Side-chain swaps in a nanobody against HPr

The target was the phosphocarrier protein HPr from Bacillota.

Target sequence: MVSQKVRVKNPSGLHLRPAGVLCSTALQFKCRVRFTFREATVNAKSVLSVLGACVKEGDEITFECEGEDEDQALATMVKAVEEGLGEEQKN

Starting nanobody: QLQLVESGGGLVQAGGSMRLSCAASGFTIVNYAGWHRQAPGKQRELVAKIIVSTTYYDDSVKGRFTISRDNTKNTVYLQMNSLKVEDTAVYYCAAHGLVGPTVRPYWGQGTQVTVSS

Computed backbone of the complex, before any changes:
């Protein structure tokens, strides 16, 4: 299992659009893709679970990837969040 | 109009190079993009894909082809080097696009690549 923290910079957090992009990205990998936020572990491959976590702008989440392609999955998920999950990002 | 438009195909001599481009109109390319090809009488096959930053290449093109994307231009590229006659095919772009709240798959109409000996 590998893990990494990343900060969500989306202005409205992981709302429907970025949650959808996050989920569709996670689904490209065979390994388990989850993140922890507060006291919850969230299945990143479930858009309903991602939305239910209520991650807001500026919140940090910790991705956890476990399985065959865990290293590639972790790097890709972190990069996807850093790029804005389909939304324009201001520095 | 929601579409992927391939460009850059044409005729090239074996050993040559060619760069294909795929630009999205009406949606933003997100997470997934890829290139497929179909030679006459054969099934369409995956050539290369990119998932954000992770790449995959079919063994027949590994080391010769490079997929990349430019988020500022909403465009995906396939750089093809050391081309062989057997690379002759119609090349199709595929990508996942974000339209409003929805992520959907899209395909281009294809561009012909012909490699002559």
């Amino acid at each position: 299992m590998v893990s990494q923290k990343v900060r969500v910079k989306n202005p409205s957090g992981l709302h429907l659009r970025p949650a959808g992009v996050l989920c569709s990205t996670a689904l490209q990998f065979k390994c388990r893709v989850r993140f922890t936020f507060r006291e919850a572990t969230v299945n990143a491959k479930s858009v309903l679970s991602v939305l239910g976590a209520c991650v807001k702008e500026g919140d940090e989440i910790t991705f956890e990837c476990e399985g065959e392609d865990e290293d590639q999955a972790l790097a890709t998920m972190v990069k996807a969040v850093e790029e804005g999950l389909g939304e324009e990002q201001k520095n | 109009q929601l579409q992927l438009v391939e460009s850059g195909g044409g005729l090239v001599q074996a050993g040559g190079s060619m760069r294909l481009s795929c630009a999205a109109s009406g949606f933003t390319i997100v997470n997934y993009a890829g290139w497929h090809r179909q030679a006459p009488g054969k099934q369409r096959e995956l050539v290369a894909k990119i998932i954000v930053s992770t790449t995959y290449y079919d063994d027949s093109v590994k080391g010769r082809f490079t997929i990349s994307r430019d988020n500022t231009k909403n465009t995906v590229y396939l750089q093809m080097n050391s081309l062989k006659v057997e690379d002759t095919a119609v090349y199709y772009c595929a990508a996942h696009g974000l339209v409003g709240p929805t992520v959907r798959p899209y395909w281009g109409q294809g561009t012909q690549v012909t490699v002559s000996s």

All structures and binding outcomes here were computed, not measured.

The first design changed the nanobody's valine 30 to aspartate and glycine 100 to glutamate (numbering runs sequentially along each chain). Val30, in CDR1, had rested against HPr's Val21, while Gly100, in CDR3, made a backbone hydrogen bond to HPr's Arg17. The design was predicted to bind worse, so the starting nanobody remained the template. No reliable pose emerged, perhaps because a charge was poorly suited to a hydrophobic contact.

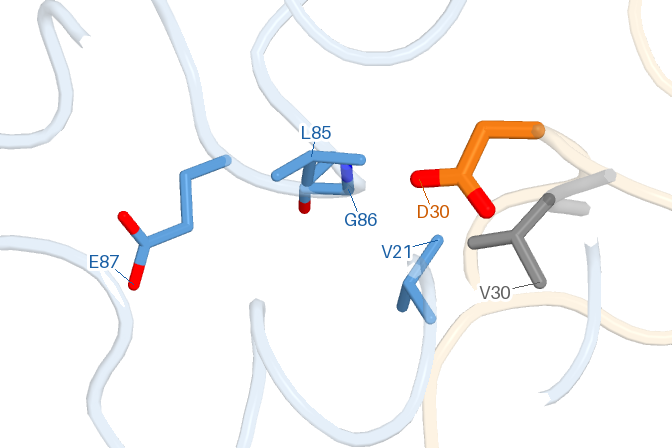
Valine 30 to aspartate, laid onto the template's pose near HPr's Val21, with the old side chain gray, the new one orange and target residues blue. Here and below, any dashes link polar atoms that lie close in one sampled model; the discussion ignores those that don't recur across predictions.

The next design swapped valine 52 to tyrosine and leucine 98 to aspartate. Val52, in CDR2, had touched HPr's Thr76, Lys79 and Ala80, and Leu98, in CDR3, its Arg17, Val21 and Gly86. This pair underperformed in silico and could not be placed with confidence. Either added bulk or lost hydrophobic packing could have been responsible.

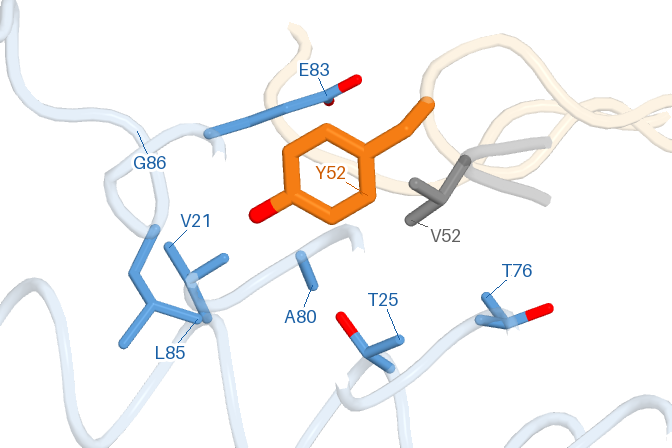
Valine 52 to tyrosine, with HPr's Thr76, Ala80 and Glu83.

Glycine 100 to aspartate came with valine 103 to leucine, altering CDR3 residues that met HPr's Arg17 and Val21, respectively. The result was inferior by the score, and its pose was uncertain. An acid near arginine might have formed a salt bridge, but neither design with an acid at position 100 gave evidence of one.

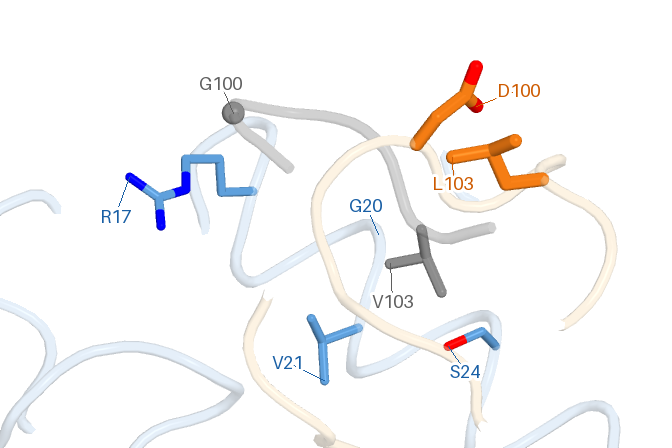
Valine 103 to leucine and glycine 100 to aspartate, laid onto the template's pose near HPr's Arg17 and Val21.

In CDR2, isoleucine 51 to tyrosine was paired with valine 52 to glutamate. Ile51 had leaned on HPr's Gln28 and Phe29, and Val52 on the target helix carrying Lys79. Predicted binding worsened. With no dependable pose, the contacts offered no explanation.

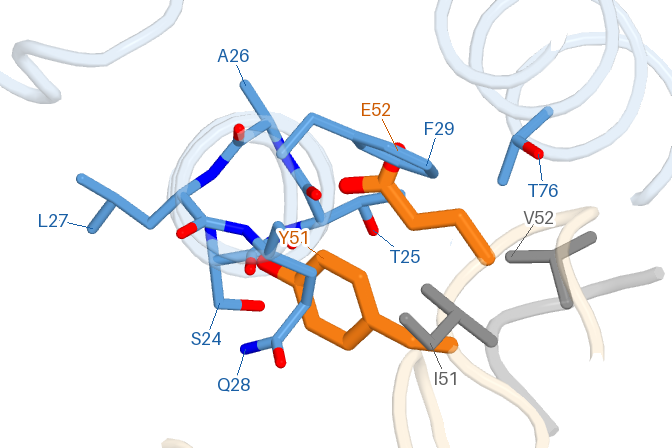
Valine 52 to glutamate and isoleucine 51 to tyrosine, laid onto the template's pose near HPr's Gln28, Phe29 and Thr76.

Another design combined tyrosine 32 to leucine, isoleucine 51 to methionine and leucine 98 to serine. Tyr32 and Ile51 had shared HPr's Gln28, while Leu98 lay against its Arg17 and Val21. The combination underperformed in silico. It had no convincing pose, possibly because small, polar serine could not replace leucine's packing.

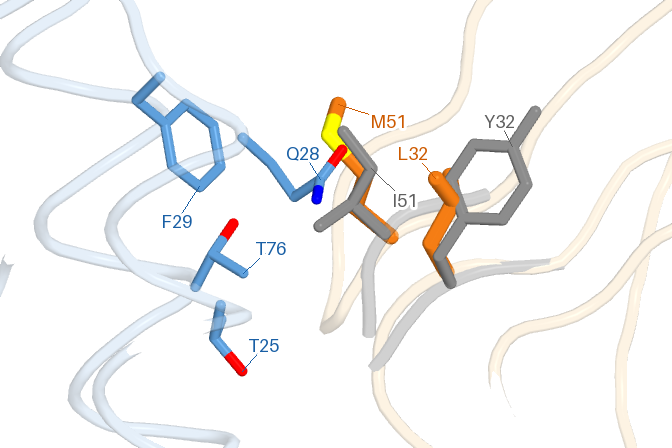
Isoleucine 51 to methionine and tyrosine 32 to leucine, laid onto the template's pose near HPr's Gln28 and Phe29.

Valine 30 to histidine and isoleucine 51 to leucine changed the side chains facing HPr's Val21 and its Gln28 and Phe29. This nanobody was predicted to bind worse. Its placement was unclear, leaving the cause open.

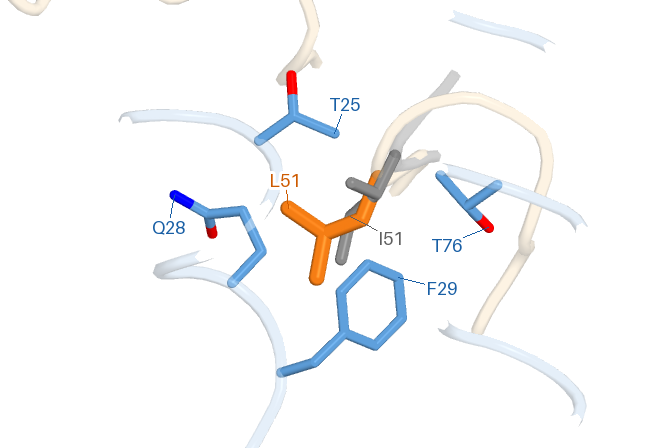
Isoleucine 51 to leucine, laid onto the template's pose near HPr's Gln28 and Phe29.

Next came isoleucine 51 to asparagine and valine 103 to asparagine, where the old residues had covered HPr's Gln28, Phe29 and Val21. By the score, the design was inferior. No trustworthy pose was found, and polar amides may have been poor partners for the hydrophobic parts of that surface.

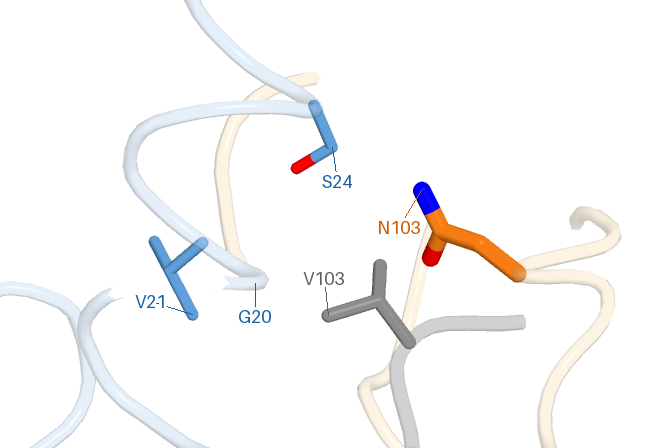
Valine 103 to asparagine, laid onto the template's pose near HPr's Gly20, Val21 and Ser24.

Tyrosine 32 to histidine, leucine 98 to glutamate and proline 101 to tryptophan went in together. Tyr32 had touched HPr's Gln28, Leu98 the patch around its Val21, and Pro101 its Leu16. The design underperformed in silico, leaving the template unchanged. The pose was unresolved, though trading Leu98 for a charge was again a plausible cost.

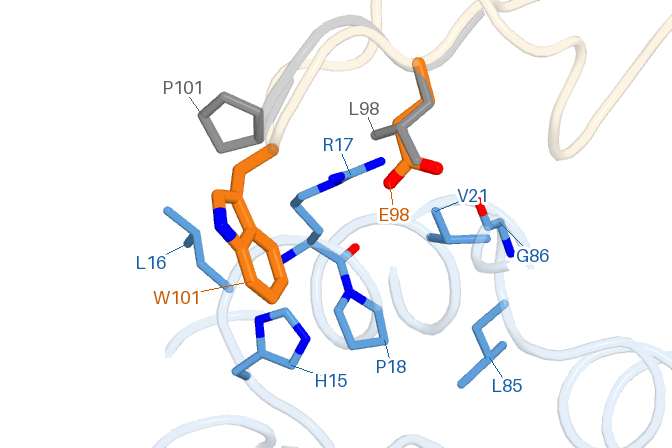
Proline 101 to tryptophan and leucine 98 to glutamate, laid onto the template's pose near HPr's Leu16, Arg17 and Val21.

The following design swapped valine 30 to isoleucine, isoleucine 51 to proline and proline 101 to valine. On HPr, these positions had met Val21, the Gln28 and Phe29 pair, and Leu16, respectively. The modelled interface improved greatly, and all three swaps entered the template.

The pose shifted. Ile30 packed against HPr's Gly20 and Val21 and made a backbone hydrogen bond to its Ser24, which also gained hydrogen bonds from the nanobody's His96 and Tyr32 backbone. Val101 reached HPr's Leu48, while Pro51 only grazed its Gln28. In CDR2, Ser53 took over the target's Lys79 from Val52, and packing on HPr's Gln72 and Thr76 was lost. Better seating around Ser24 probably helped, but no single swap could be credited.

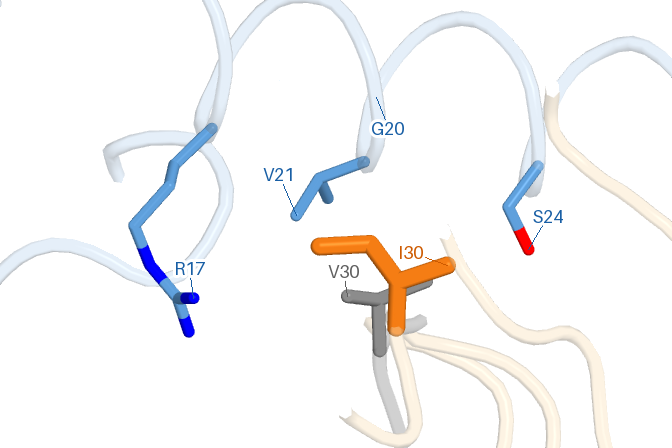
Valine 30 to isoleucine, with the old binder laid onto the new pose near HPr's Gly20, Val21 and Ser24.

That template received serine 53 to arginine, leucine 98 to valine and valine 103 to tryptophan. Ser53 had touched HPr's Lys79, Leu98 its Leu16, and Val103 its Gly20, Cys23, Ser24 and Leu27. Predicted binding was far worse, with no reliable pose. Tryptophan may have been too large to nestle against the helix, and arginine may have been repelled by the lysine.

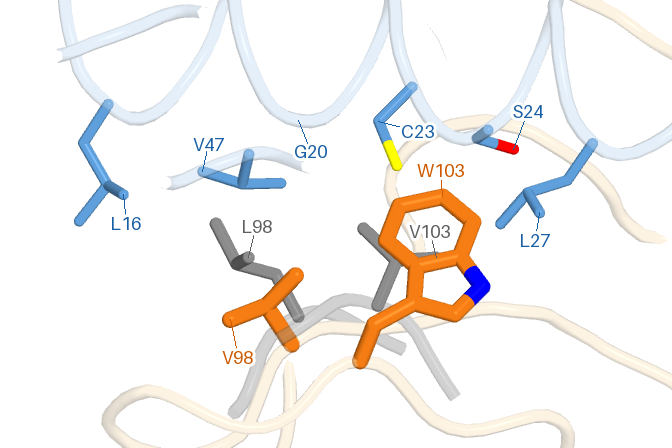
Valine 103 to tryptophan and leucine 98 to valine, laid onto the template's pose near HPr's Leu16, Cys23 and Leu27.

Proline 51 to isoleucine, a reversion, accompanied valine 101 to tyrosine. Pro51 had brushed HPr's Gln28, and Val101 had rested on its Leu48. This design outperformed the template in silico and replaced it. Tyr101 spread across HPr's Leu16, Leu48 and Leu51. In CDR2, Ile51 packed against the target's Gln28 and Val52 against its Glu83, while Ser53 and Thr54 gained hydrogen bonds to its Glu83 and Lys79, respectively. Both the ring's coverage of the leucines and the resettled loop could have contributed.

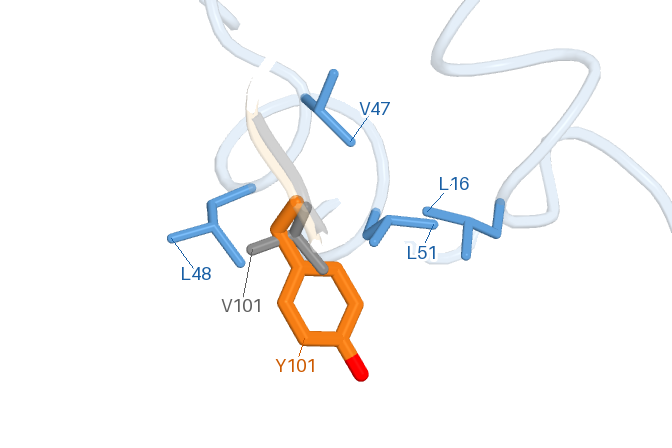
Valine 101 to tyrosine, with HPr's Leu16, Leu48 and Leu51.

The next swaps were asparagine 31 to serine, serine 53 to asparagine and valine 103 to lysine. Asn31 had hydrogen-bonded to HPr's Ser24 and Thr25, Ser53 to its Lys79 and Glu83, and Val103 had sat by its Cys23 and Leu27. The design was far inferior by the score and lacked a credible pose. Burying a charge at position 103 was one likely problem.

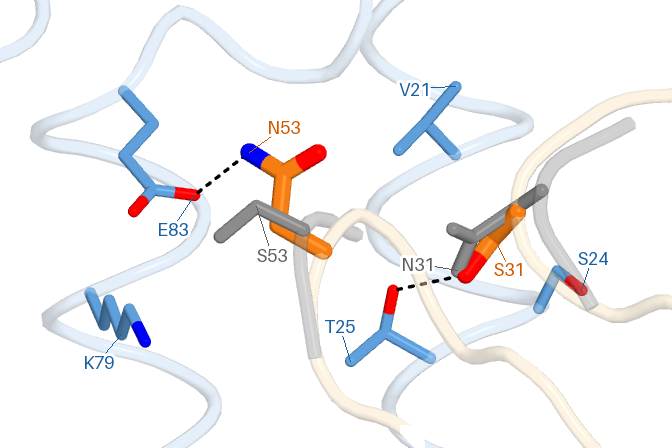
Asparagine 31 to serine and serine 53 to asparagine, with HPr's Ser24, Thr25, Lys79 and Glu83.

Tyrosine 32 to threonine, histidine 96 to asparagine and glycine 100 to valine followed. Tyr32 and His96 had engaged HPr's Ser24 and Gln28, with His96 also against its Leu27, while Gly100 skimmed its Leu16. The modelled interface deteriorated sharply. Thr32 and Asn96 still hydrogen-bonded to the target's Ser24, but Asn96 lacked histidine's packing and its bond to Gln28, and Val100 found no steady partner. Ile30 and Val103 also came off HPr's Gly20. Bonding to Ser24 was apparently insufficient without the surrounding fit.

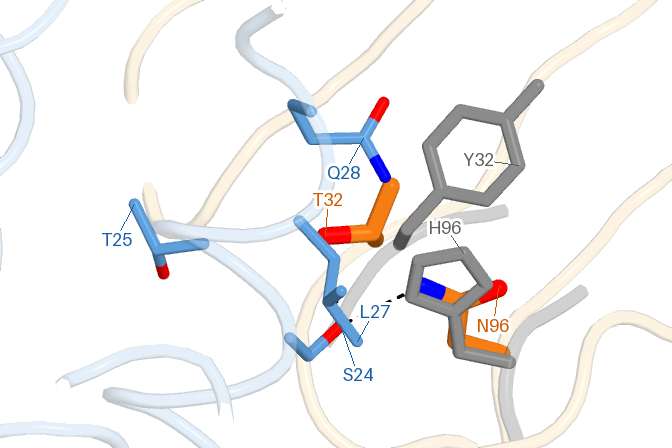
Histidine 96 to asparagine and tyrosine 32 to threonine, with HPr's Ser24, Leu27 and Gln28.

Asparagine 31 to glycine and histidine 96 to proline replaced residues that had hydrogen-bonded to HPr's Ser24 and, respectively, its Thr25 and Gln28. The pair was predicted to bind worse. Gly31 hardly reached the target, Pro96 kept only packing against HPr's Ser24, and Tyr32 traded its backbone bond to that serine for simple contact. Proline cannot donate a hydrogen bond, which may have mattered here.

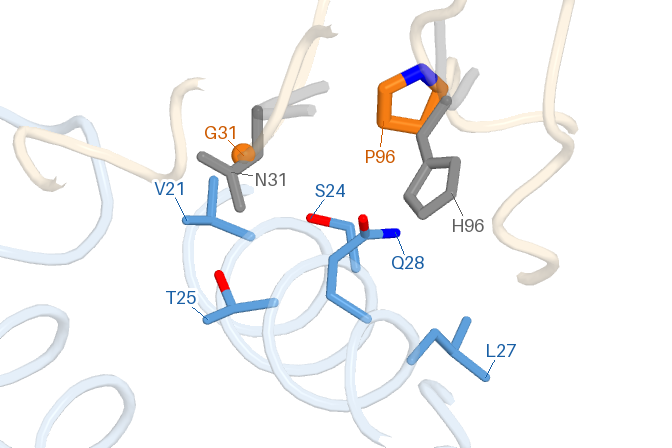
Asparagine 31 to glycine and histidine 96 to proline, with HPr's Ser24, Thr25 and Gln28.

Asparagine 31 to glycine was then combined with threonine 28 to histidine. The nanobody's Thr28 had lightly touched HPr's Arg17, while Asn31 had engaged its Val21, Ser24 and Thr25. This design was superior by the score and became the template. The contacts did not explain why: His28 and Gly31 only grazed the target, and Val52 loosened from HPr's Ala80 and Glu83. The result did suggest that Pro96 had been the liability in the preceding design.

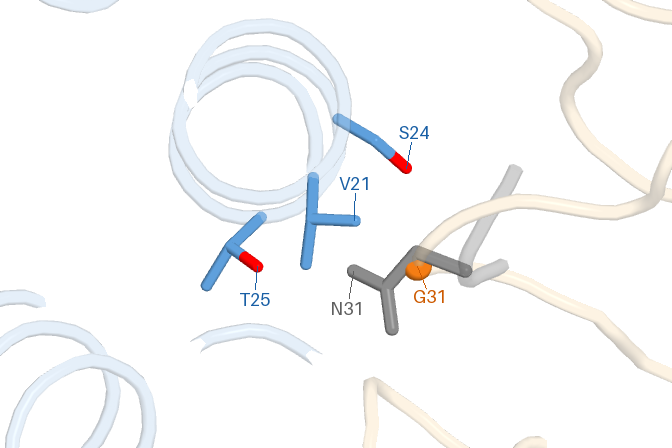
Asparagine 31 to glycine, with HPr's Val21, Ser24 and Thr25.

Valine 52 to alanine and serine 53 to alanine shortened neighboring CDR2 side chains. Val52 had made glancing contacts, including with HPr's Ala80, and Ser53 had hydrogen-bonded to its Glu83. The design underperformed in silico. Ala52 settled against the target's Ala80, but Ala53 had no hydroxyl to offer Glu83, a plausible source of the loss.

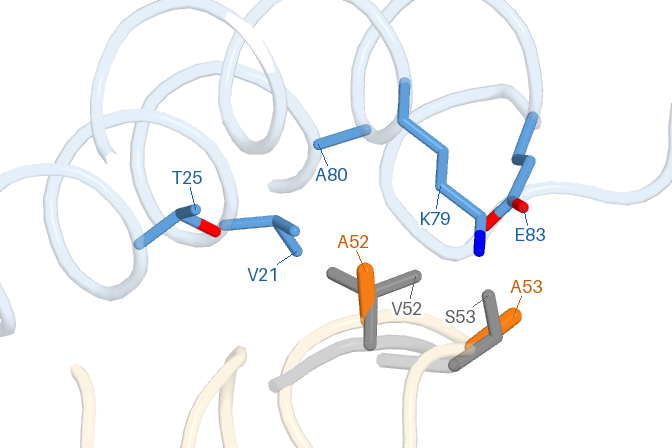
Valine 52 to alanine and serine 53 to alanine, with HPr's Ala80 and Glu83.

Another design carried isoleucine 29 to leucine, isoleucine 30 to aspartate and histidine 96 to methionine. Ile29 had lacked a steady partner, Ile30 had covered HPr's Gly20, Val21 and Ser24, and His96 had met its Ser24 and Leu27. It was predicted to bind much worse. Asp30 formed a salt bridge with the target's Arg17 but gave up isoleucine's packing. Met96 still packed, yet nanobody positions 30, 32 and 96 all lost their hydrogen bonds to HPr's Ser24. The new charge pair apparently could not compensate.

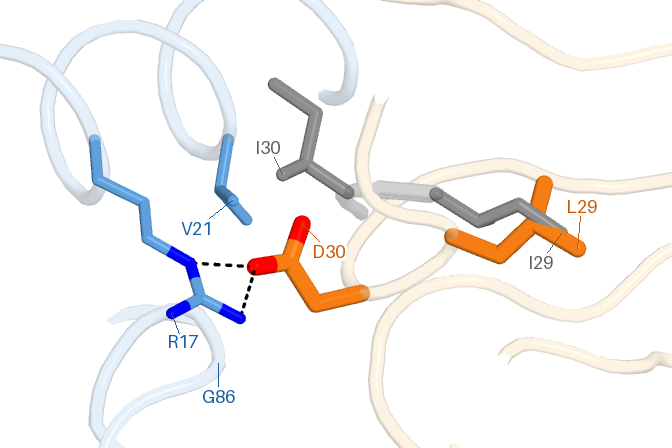
Isoleucine 30 to aspartate and isoleucine 29 to leucine, with the old binder laid onto the new pose near HPr's Arg17 and Val21.

In CDR3, tyrosine 101 to methionine joined valine 103 to glutamine. Tyr101 had covered HPr's leucine patch, and Val103 its Gly20, Cys23, Ser24 and Leu27. The modelled interface deteriorated severely. Met101 moved into Val103's former site, while Gln103 merely brushed HPr's Leu27 and Lys45. Leaving the leucine patch was probably costly.

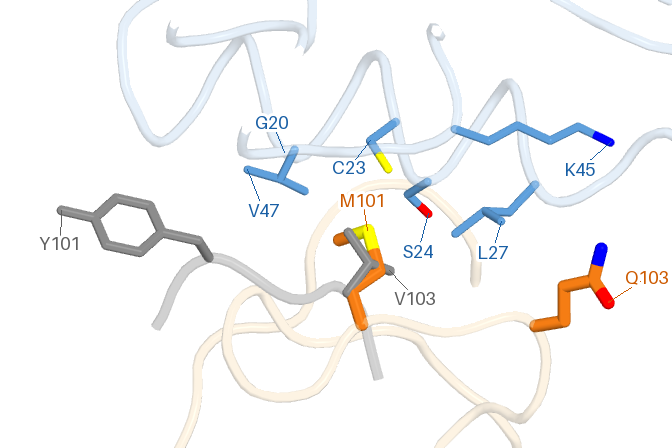
Tyrosine 101 to methionine and valine 103 to glutamine, with the old binder laid onto the new pose near HPr's Cys23, Leu27 and Lys45.

Tyrosine 32 to serine was paired with leucine 98 to threonine. Tyr32 had contacted HPr's Ser24 and Gln28, and Leu98 its Leu16 and Gly20. The design underperformed by a wide margin in silico. Ser32 added hydrogen bonds to the target's Ser24 and Gln28, but Thr98 made no lasting contact. The extra polar bonds seemingly did not replace what the larger side chains had provided.

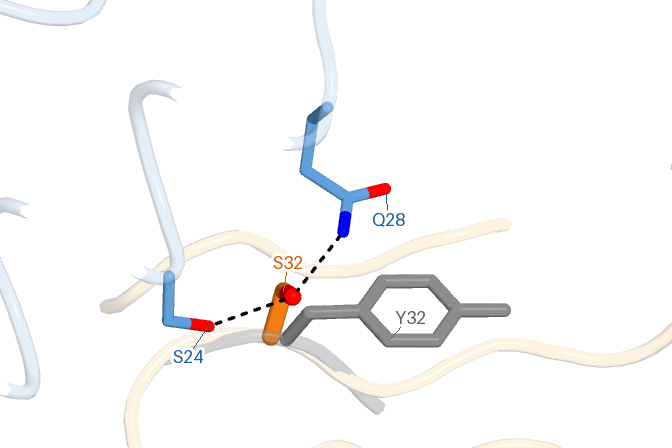
Tyrosine 32 to serine, with HPr's Ser24 and Gln28.

The best design overall differed from the start by threonine 28 to histidine, valine 30 to isoleucine, asparagine 31 to glycine and proline 101 to tyrosine. It was predicted to bind far better than the starting nanobody, with a confidently modelled interface.

Best design: QLQLVESGGGLVQAGGSMRLSCAASGFHIIGYAGWHRQAPGKQRELVAKIIVSTTYYDDSVKGRFTISRDNTKNTVYLQMNSLKVEDTAVYYCAAHGLVGYTVRPYWGQGTQVTVSS

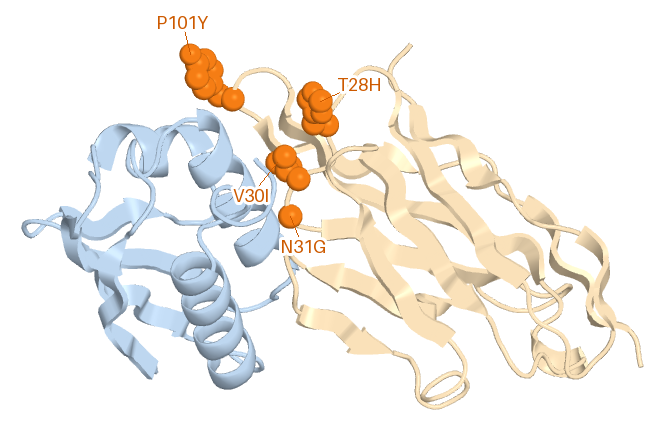
The whole final complex, with HPr pale blue, the nanobody pale orange and side chains that differ from the start as orange spheres.

The predictions favored a binder seated along HPr's helix from Gly20 to Gln28, holding the target's Ser24 through hydrogen bonds from His96 and the backbones of Ile30 and Tyr32. Around that center they favored hydrophobic packing: nanobody Ile30 on HPr's Gly20 and Val21, Leu98 on its Leu16 and Gly20, compact Val103 by its Cys23 and Leu27, and aromatic Tyr101 across its Leu16, Leu48 and Leu51. The nanobody's Tyr32 and Ile51 covered the target's Gln28, while small, polar Ser53 and Thr54 suited its charged Glu83 and Lys79.

The predictions disfavored designs with charged or polar side chains at nanobody positions 30, 98 or 103, larger residues at 103, or replacements for His96 or Gly100. Because swaps always came in groups, these preferences remained inferences, but they pointed toward preserving close packing and the bonds to Ser24 before adding polar contacts.